The target was the bacterial ribosome assembly RNA-binding protein YhbY: MSEHTDLSGKQRRHLRSLAYGLKPTVSVGRQGLSQPVLASIQDAYNTAELVKIRLERAWEIDRKEAAAQLADATDSHLIQVLGRTVLLYRPDPDEPAIQLP

The starting antibody Fv, with its heavy chain (HC) and light chain (LC) each numbered sequentially, was: VH: QVQLQQSGPRLVRPSQTLSLTCAISGDSISNDYAVWSWIRQSPSRGLEWLGRTYVPDEWNNDYAVSVKSRITVNPDTSRNQFTLQLNSVTPEDTALYYCARSLQSDSPDLGFYFDYWGQGTLVTVSS VL: QSALTQPASVSGSPGQSITISCTGTSSDIGRSDDVNWYQQHPDKAPKVLLYEVSKRPSGVSSRFSGSKSGNTASLTISGLQAEDQADYHCSSPALGLPWVFGGGTKLTVL

Here is the predicted structure of the unmutated complex.
């Protein structure tokens, strides 16, 4: 998958359902979208196709815009913004682990 | 202080739509940290989470698989309330219905749980 | 039928300690630390006692404690008091559902 294909509502609901109860593995604070943050997200993607990110209050940005920047910067689908968490999805292009309905 | 006040009919005939309203005071339905849920309770099933609605930006909904084909949870920002609509009810939908809030906190001292509940509405589905 | 298994009832005398179990699977309790406990007195809405397995919201007595091992969470009430007589419900996120609940446990204080 070399490009973002729009996900259906059913597919997005499926992806959200796989992440219920998981803790964020990446936090974004005062420095915002920095190289260390990008590296952390890439590291998270080494072992998962879904990455849950915490948006700390110290990053003074609208949450919708923050989520869009994170998705764009990591070539990810934006799946959910819930409170101060963002759920991103990026399938392995060769061997996707998550099967979409 | 947050208060959730429920309203709606207590008797609904089979095949009709159950509609309940939860009015919010002391908080905004558009609160980005809040998730607004419907939960029901019956002797045979105990507590059962049904669905929720939340922001930001566009309204999002998650529904329990058991009811997903029949349920809609709708926010009403102008009235600061949200509703439950459950279509095609049967006697199995007889239960005590609650609305509830939970917060998706970014504070290490706060958790994710239902901190405020409505007073409950016992809905009987019978002909 | 609940997704999480609790005993239907437990009982104890004032001053005793009791424990209520909540058993799920690797798809719920086994994968999340968002295990919560709710107390419900007759004709009242549930009220949170514990969240995140063992944390107490402000105003909840330290007599209520919680733990989790594998797929089982436990609520312990020490120094049992008459006002503890109530129903107790556990909850957890689950794969496919934001929240599942236990069937509830009726605690009788003798």
């Amino acid at each position: 998958m070399s490009e973002h294909t729009d996900l259906s509502g059913k597919q997005r609901r499926h992806l959200r359902s796989l992440a219920y109860g998981l803790k964020p593995t990446v936090s974004v604070g005062r420095q915002g979208l920095s190289q260390p943050v990008l590296a952390s997200i890439q590291d998270a993607y080494n072992t998962a196709e879904l990455v849950k990110i915490r948006l700390e209050r110290a990053w003074e940005i609208d949450r919708k815009e923050a989520a869009a920047q994170l998705a764009d910067a990591t070539d990810s689908h934006l799946i959910q913004v819930l409170g101060r968490t963002v759920l991103l999805y990026r399938p392995d292009p060769d061997e996707p682990a998550i099967q979409l309905p | 202080q947050v208060q959730l006040q429920q309203s709606g009919p207590r008797l609904v005939r089979p095949s009709q739509t159950l509609s309940l309203t939860c009015a919010i005071s002391g908080d905004s339905i558009s609160n980005d940290y809040a998730v607004w849920s419907w939960i029901r309770q019956s002797p045979s099933r105990g507590l059962e989470w049904l669905g929720r609605t939340y922001v930001p930006d566009e309204w999002n909904n998650d529904y329990a698989v058991s009811v997903k084909s029949r349920i809609t949870v709708n926010p009403d920002t102008s009235r600061n309330q949200f509703t439950l609509q459950l279509n095609s009810v049967t006697p199995e939908d007889t239960a005590l219905y609650y609305c509830a809030r939970s917060l998706q906190s970014d504070s290490p001292d706060l958790g994710f749980y239902f901190d405020y509940w409505g007073q409950g509405t016992l809905v009987t589905v019978s002909s | 039928q609940s997704a999480l298994t609790q005993p239907a009832s437990v009982s104890g005398s004032p001053g005793q300690s009791i424990t209520i179990s909540c058993t799920g699977t690797s798809s719920d309790i086994g994968r999340s630390d968002d295990v919560n406990w709710y107390q419900q007195h007759p004709d009242k809405a549930p009220k949170v006692l514990l969240y995140e397995v063992s944390k107490r919201p402000s105003g909840v007595s330290s007599r209520f404690s919680g733990s989790k091992s594998g797929n089982t969470a436990s609520l312990t009430i020490s120094g049992l008091q008459a006002e503890d007589q109530a129903d107790y419900h556990c909850s957890s996120p689950a794969l496919g559902l934001p929240w599942v609940f236990g069937g509830g446990t009726k605690l009788t204080v003798l």

All structures and outcomes here were predicted by models, and none was tested experimentally.

## Variant 1: LC P93F

LC P93F was flagged as probably binding far more loosely than the starting design, which remained the template. The CDR-L3 proline had rested against G21 in a target loop. With phenylalanine there, no reliable binding pose emerged, possibly because the larger ring did not fit.

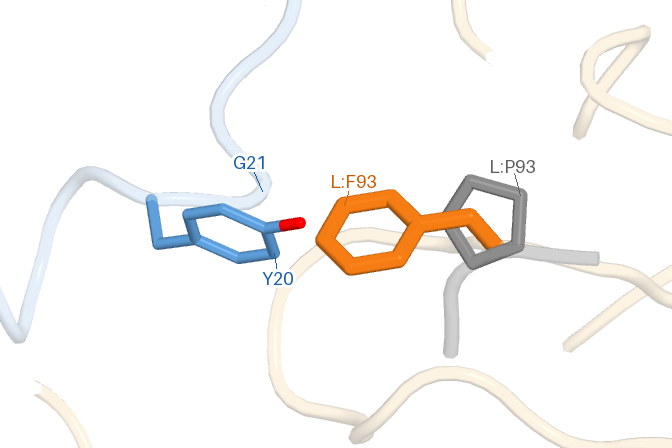
LC P93F near target Y20 and G21, with the old binder overlaid on the new pose (old side chain gray, new one orange, target residues blue). Throughout, dashed lines are the polar contacts of just the one model drawn; a bond that most other predictions lack is treated as absent in the text.

## Variant 2: LC P93I

Under LC P93I, predicted binding was far worse. Isoleucine is smaller than phenylalanine, yet it too left the pose uncertain. Both results suggested that the contact with target G21 needed proline's compact ring, its restraint on the backbone, or both.

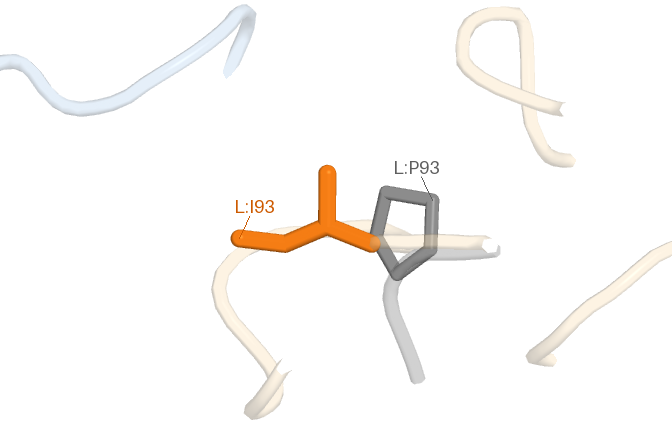
LC P93I, with the old binder overlaid on the new pose and no target residue close enough to draw.

## Variant 3: LC R31K

The predicted outcome for LC R31K, relative to the template, was a large loss. This CDR-L1 arginine had hydrogen-bonded to the backbone of target L18 and Y20, whereas the lysine variant could not be placed reliably. Since the charge was preserved, the shape and hydrogen-bond donors of arginine's guanidinium group probably mattered.

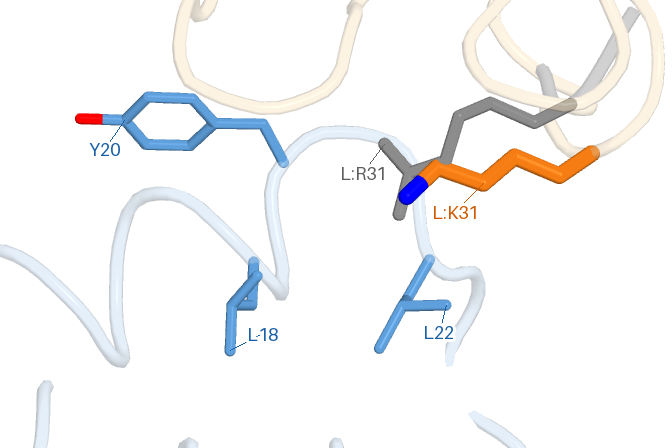
LC R31K near target L18, Y20 and L22.

## Variant 4: HC D109N

The HC D109N substitution helped predicted binding and was carried into the template. Neither residue at this CDR-H3 position touched the target consistently, so contacts did not explain the gain. Asparagine keeps aspartate's size without its charge, which may have suited the loop better.

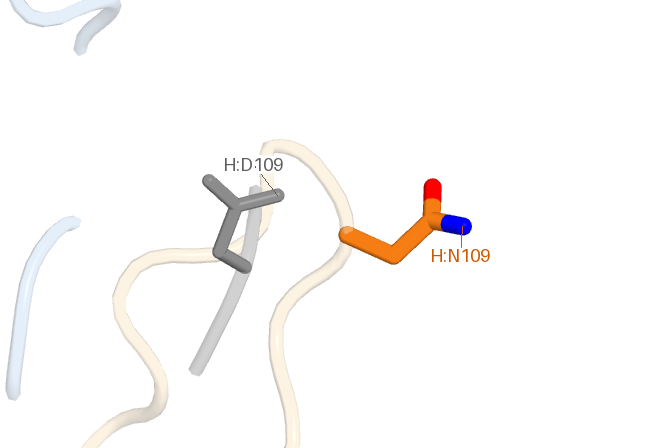
HC D109N, with the old binder overlaid on the new pose and no target residue close enough to draw.

## Variant 5: LC L97V

There was reason to expect that LC L97V made binding neither stronger nor weaker. Leucine and valine both only grazed target Y20, so shortening this CDR-L3 side chain apparently gave up little. The template kept leucine.

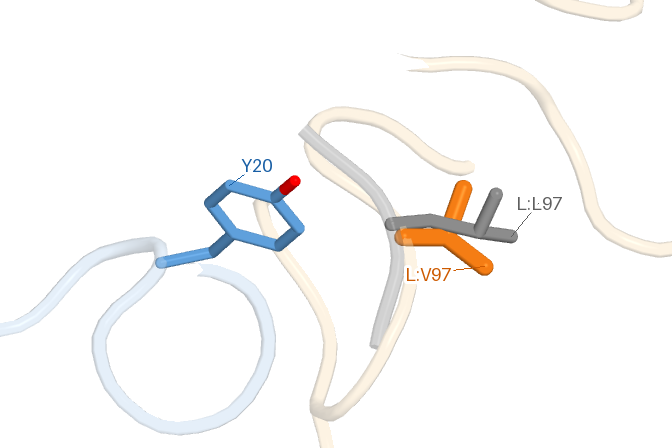
LC L97V near target Y20.

## Variant 6: HC Y54L

For HC Y54L, the computed verdict was a loss. The CDR-H2 tyrosine had hydrogen-bonded to target R16 and Q80 while lying against target L82. Leucine kept the hydrophobic contact but had no hydroxyl for the bonds, a likely cost.

Elsewhere, HC W59 gained contact with target Q80, but HC Y33 lost its packing with target R63 and its hydrogen bond to target R84, and HC P56 left target V81.

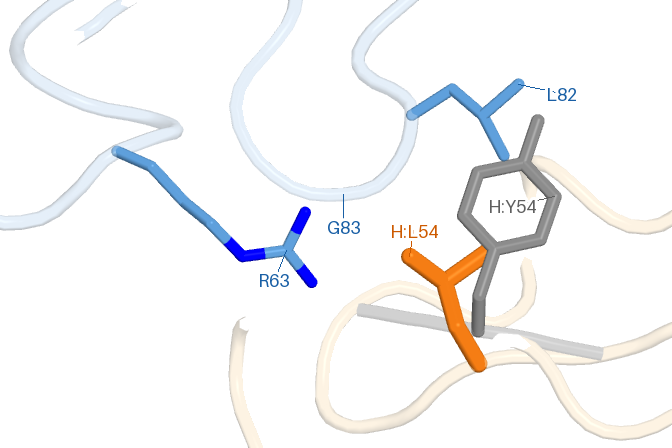
HC Y54L near target R63, L82 and G83, with the old binder overlaid on the new pose.

## Variant 7: HC V35E

HC V35E was flagged in the predictions as far looser than the template. Valine in CDR-H1 had only brushed target L82. Glutamate pressed against it, presumably paying a penalty for bringing a charge beside a hydrophobic side chain.

HC D32 traded a backbone hydrogen bond with target R63 for one with target G83. HC N61 also lost its bond to target R16, and LC R31 its packing against target L22.

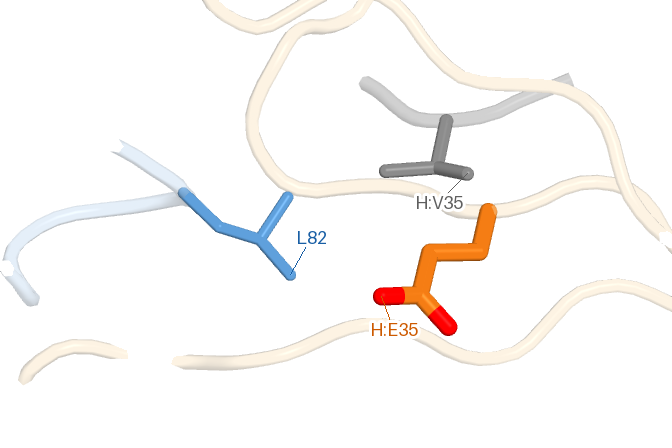
HC V35E near target L82.

## Variant 8: LC R31N

Under LC R31N, modelled binding was far worse. In the template, arginine bonded to the backbone of target L18 and Y20 and also leaned on target L22. Asparagine gave no dependable pose. Its amide can donate hydrogen bonds, but it probably lacked the necessary reach and geometry.

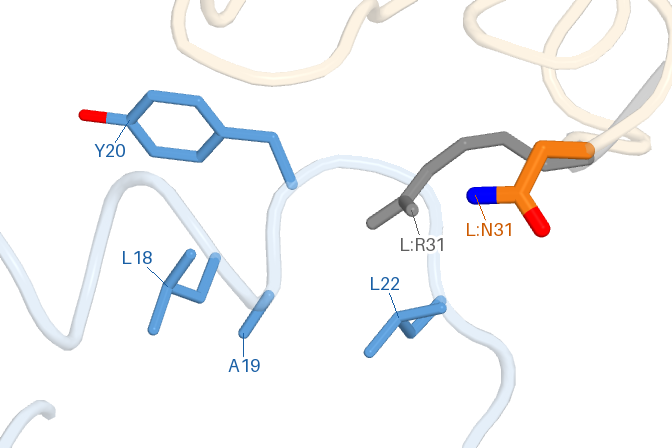
LC R31N near target L18, A19, Y20 and L22.

## Variant 9: LC P93F

The predicted outcome for LC P93F, now on the template carrying HC D109N, was again a large loss. Proline had nestled against target Y20 and G21, and phenylalanine left the complex unresolved. The HC substitution had not made this position any more tolerant.

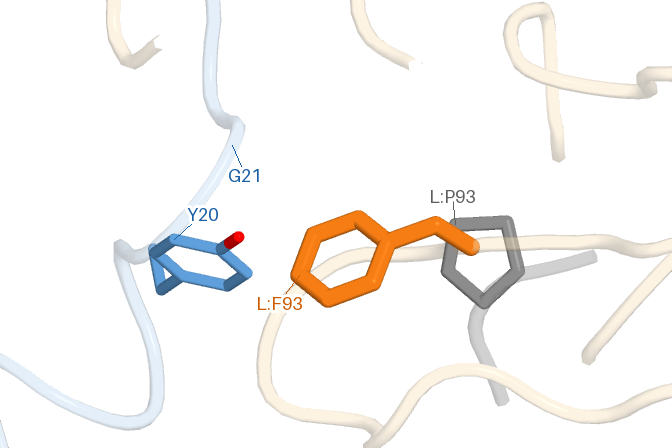
LC P93F near target Y20 and G21, with the old binder overlaid on the new pose.

## Variant 10: LC S32H

The LC S32H substitution badly hurt predicted binding. Like serine, histidine touched target G21 and hydrogen-bonded to its backbone, so the difference seemed to lie elsewhere. Neighboring LC R31 lost its bond to the target Y20 backbone, perhaps because the ring crowded CDR-L1.

Farther away, HC Y33 and HC Y54 lost hydrogen bonds to target R84 and R16, respectively, and HC K68 approached the likewise positive target R13.

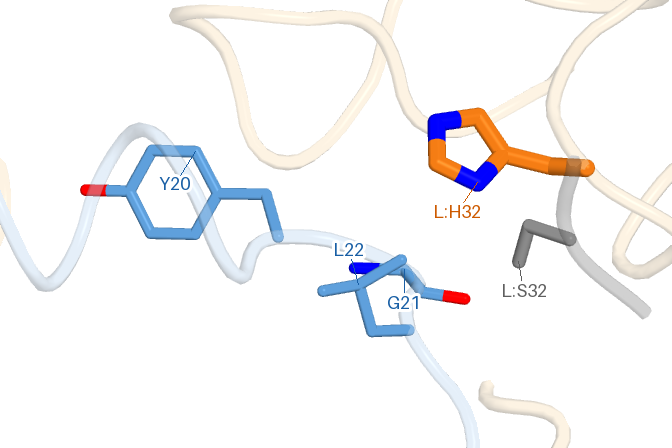
LC S32H near target Y20, G21 and L22.

## Variant 11: LC L97F

There was reason to expect that LC L97F made binding stronger, and it joined HC D109N in the template. Phenylalanine only skimmed target Y20, as leucine and valine had.

The new contacts came in CDR-H3, where HC N109 met target K23 and HC L110 met target R54. The aromatic ring may therefore have helped indirectly, by repositioning that loop. The hydrogen bonds from HC Y33 to target R84 and from HC Y54 to target R16 disappeared here too, suggesting that neither was essential.

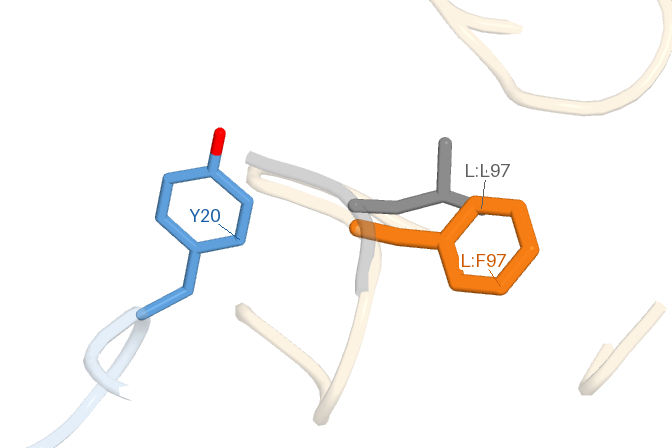
LC L97F near target Y20.

## Variant 12: LC P93F

For LC P93F on the template carrying LC L97F, the computed verdict was a large loss. Proline's fit against target Y20 and G21 once more gave way to an uncertain pose, so the preference held across the different backgrounds.

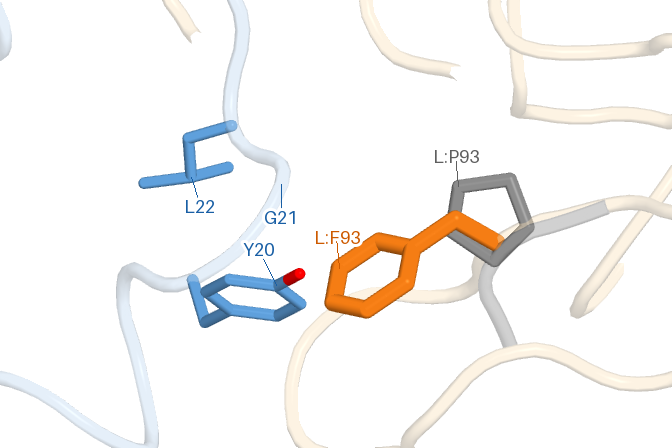
LC P93F near target Y20, G21 and L22, with the old binder overlaid on the new pose.

## Variant 13: LC L95Q

LC L95Q was flagged by the model as probably looser than the template. The CDR-L3 leucine had made a hydrophobic contact with target L18, whereas glutamine only brushed target S17 and L18. A polar amide was presumably a poorer partner for that leucine. HC D106 also lost its salt bridge with target R84.

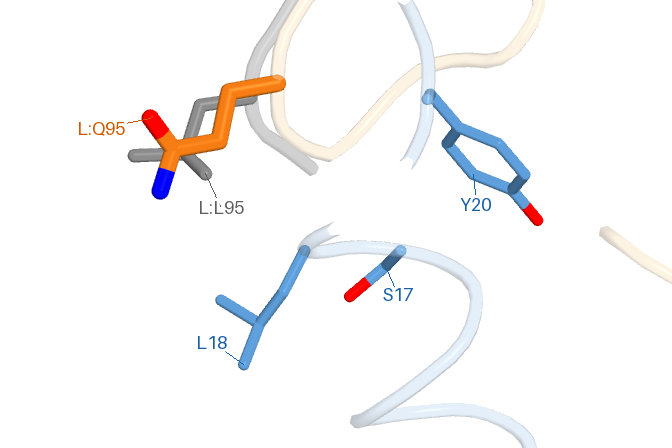
LC L95Q near target S17, L18 and Y20.

## Variant 14: HC N109I

Under HC N109I, predicted binding was far worse. Asparagine had rested against target K23, but isoleucine made no lasting target contact. HC L110 came away from target R84, although HC Y33 regained a hydrogen bond to it. With aspartate also inferior, HC position 109 seemed to prefer a small, polar, uncharged residue.

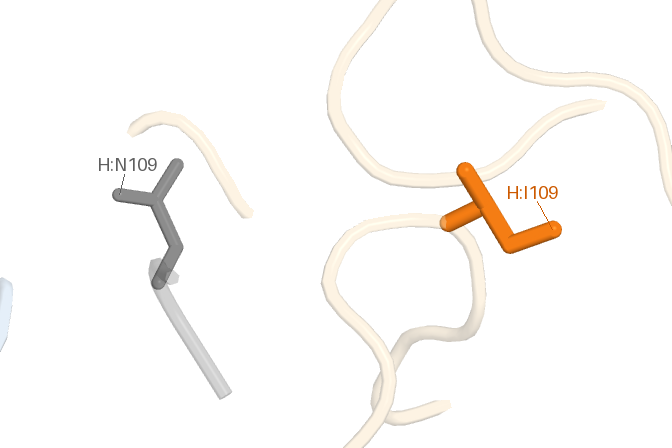
HC N109I, with the old binder overlaid on the new pose and no target residue close enough to draw.

## Variant 15: LC R31W

The predicted outcome for LC R31W, compared with the template, was a large loss. Arginine had bonded to the backbone of target L18 and Y20 while lying along target L22, and tryptophan yielded no trustworthy pose. Like lysine and asparagine, the bulky indole apparently could not reproduce that arrangement.

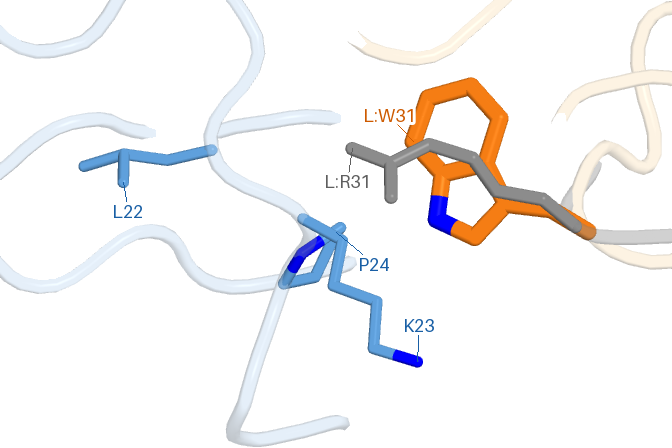
LC R31W near target L22, K23 and P24, with the old binder overlaid on the new pose.

## Variant 16: HC W59D

The HC W59D substitution helped predicted binding and entered the template. The CDR-H2 tryptophan had made no consistent target contact. Aspartate formed a salt bridge with target R12 and a backbone hydrogen bond to target R16, so its negative charge probably suited this arginine-rich helix.

HC D32 and HC Y54 also gained bonds to the target G83 backbone, and HC P56 exchanged packing against target K64 for a backbone hydrogen bond to it. HC Y33 left target R63, and HC Y54 lost its bond to target Q80.

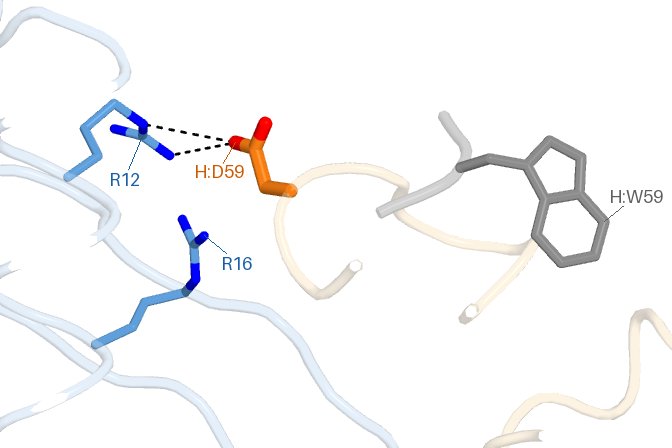
HC W59D near target R12 and R16, with the old binder overlaid on the new pose.

## The resulting design

The best design combined HC W59D, HC D109N and LC L97F. It was predicted to bind far better than the start, with a confidently modelled interface.

Its sequence was: VH: QVQLQQSGPRLVRPSQTLSLTCAISGDSISNDYAVWSWIRQSPSRGLEWLGRTYVPDEDNNDYAVSVKSRITVNPDTSRNQFTLQLNSVTPEDTALYYCARSLQSDSPNLGFYFDYWGQGTLVTVSS VL: QSALTQPASVSGSPGQSITISCTGTSSDIGRSDDVNWYQQHPDKAPKVLLYEVSKRPSGVSSRFSGSKSGNTASLTISGLQAEDQADYHCSSPALGFPWVFGGGTKLTVL

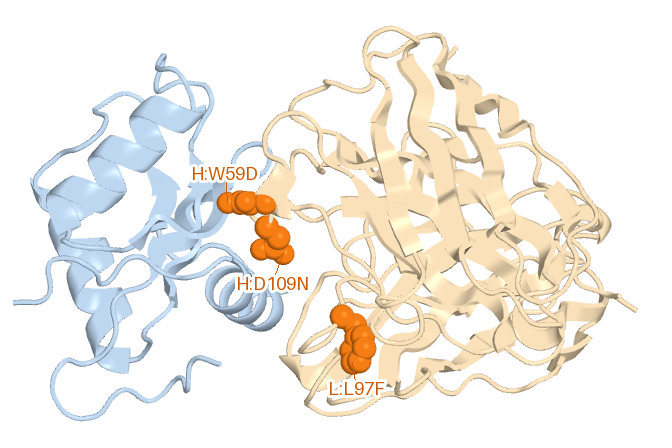
The whole final complex, with the target pale blue, the binder pale orange and the side chains that differ from the start as orange spheres.

## What the predictions favored

Along target S17 to L22, the predictions favored a close fit from the LC: arginine at LC 31 to bond with the target backbone, a small serine at LC 32, proline at LC 93 against target Y20 and G21, and a hydrophobic leucine at LC 95 beside target L18. Phenylalanine did best at LC 97 despite little direct contact.

On the HC, they favored aspartate at position 59 facing target R12, a hydrogen-bonding tyrosine at 54 beside target L82, and a neutral asparagine at 109 near target K23. HC D32 and HC D106 formed further salt bridges with target R63 and R84, though neither was varied.

The predictions argued against replacing LC R31, even with lysine, and against adding bulk at LC 32 or LC 93. They also disfavored a charge at HC 35, a polar residue at LC 95, and aliphatic side chains at HC 54 or HC 109.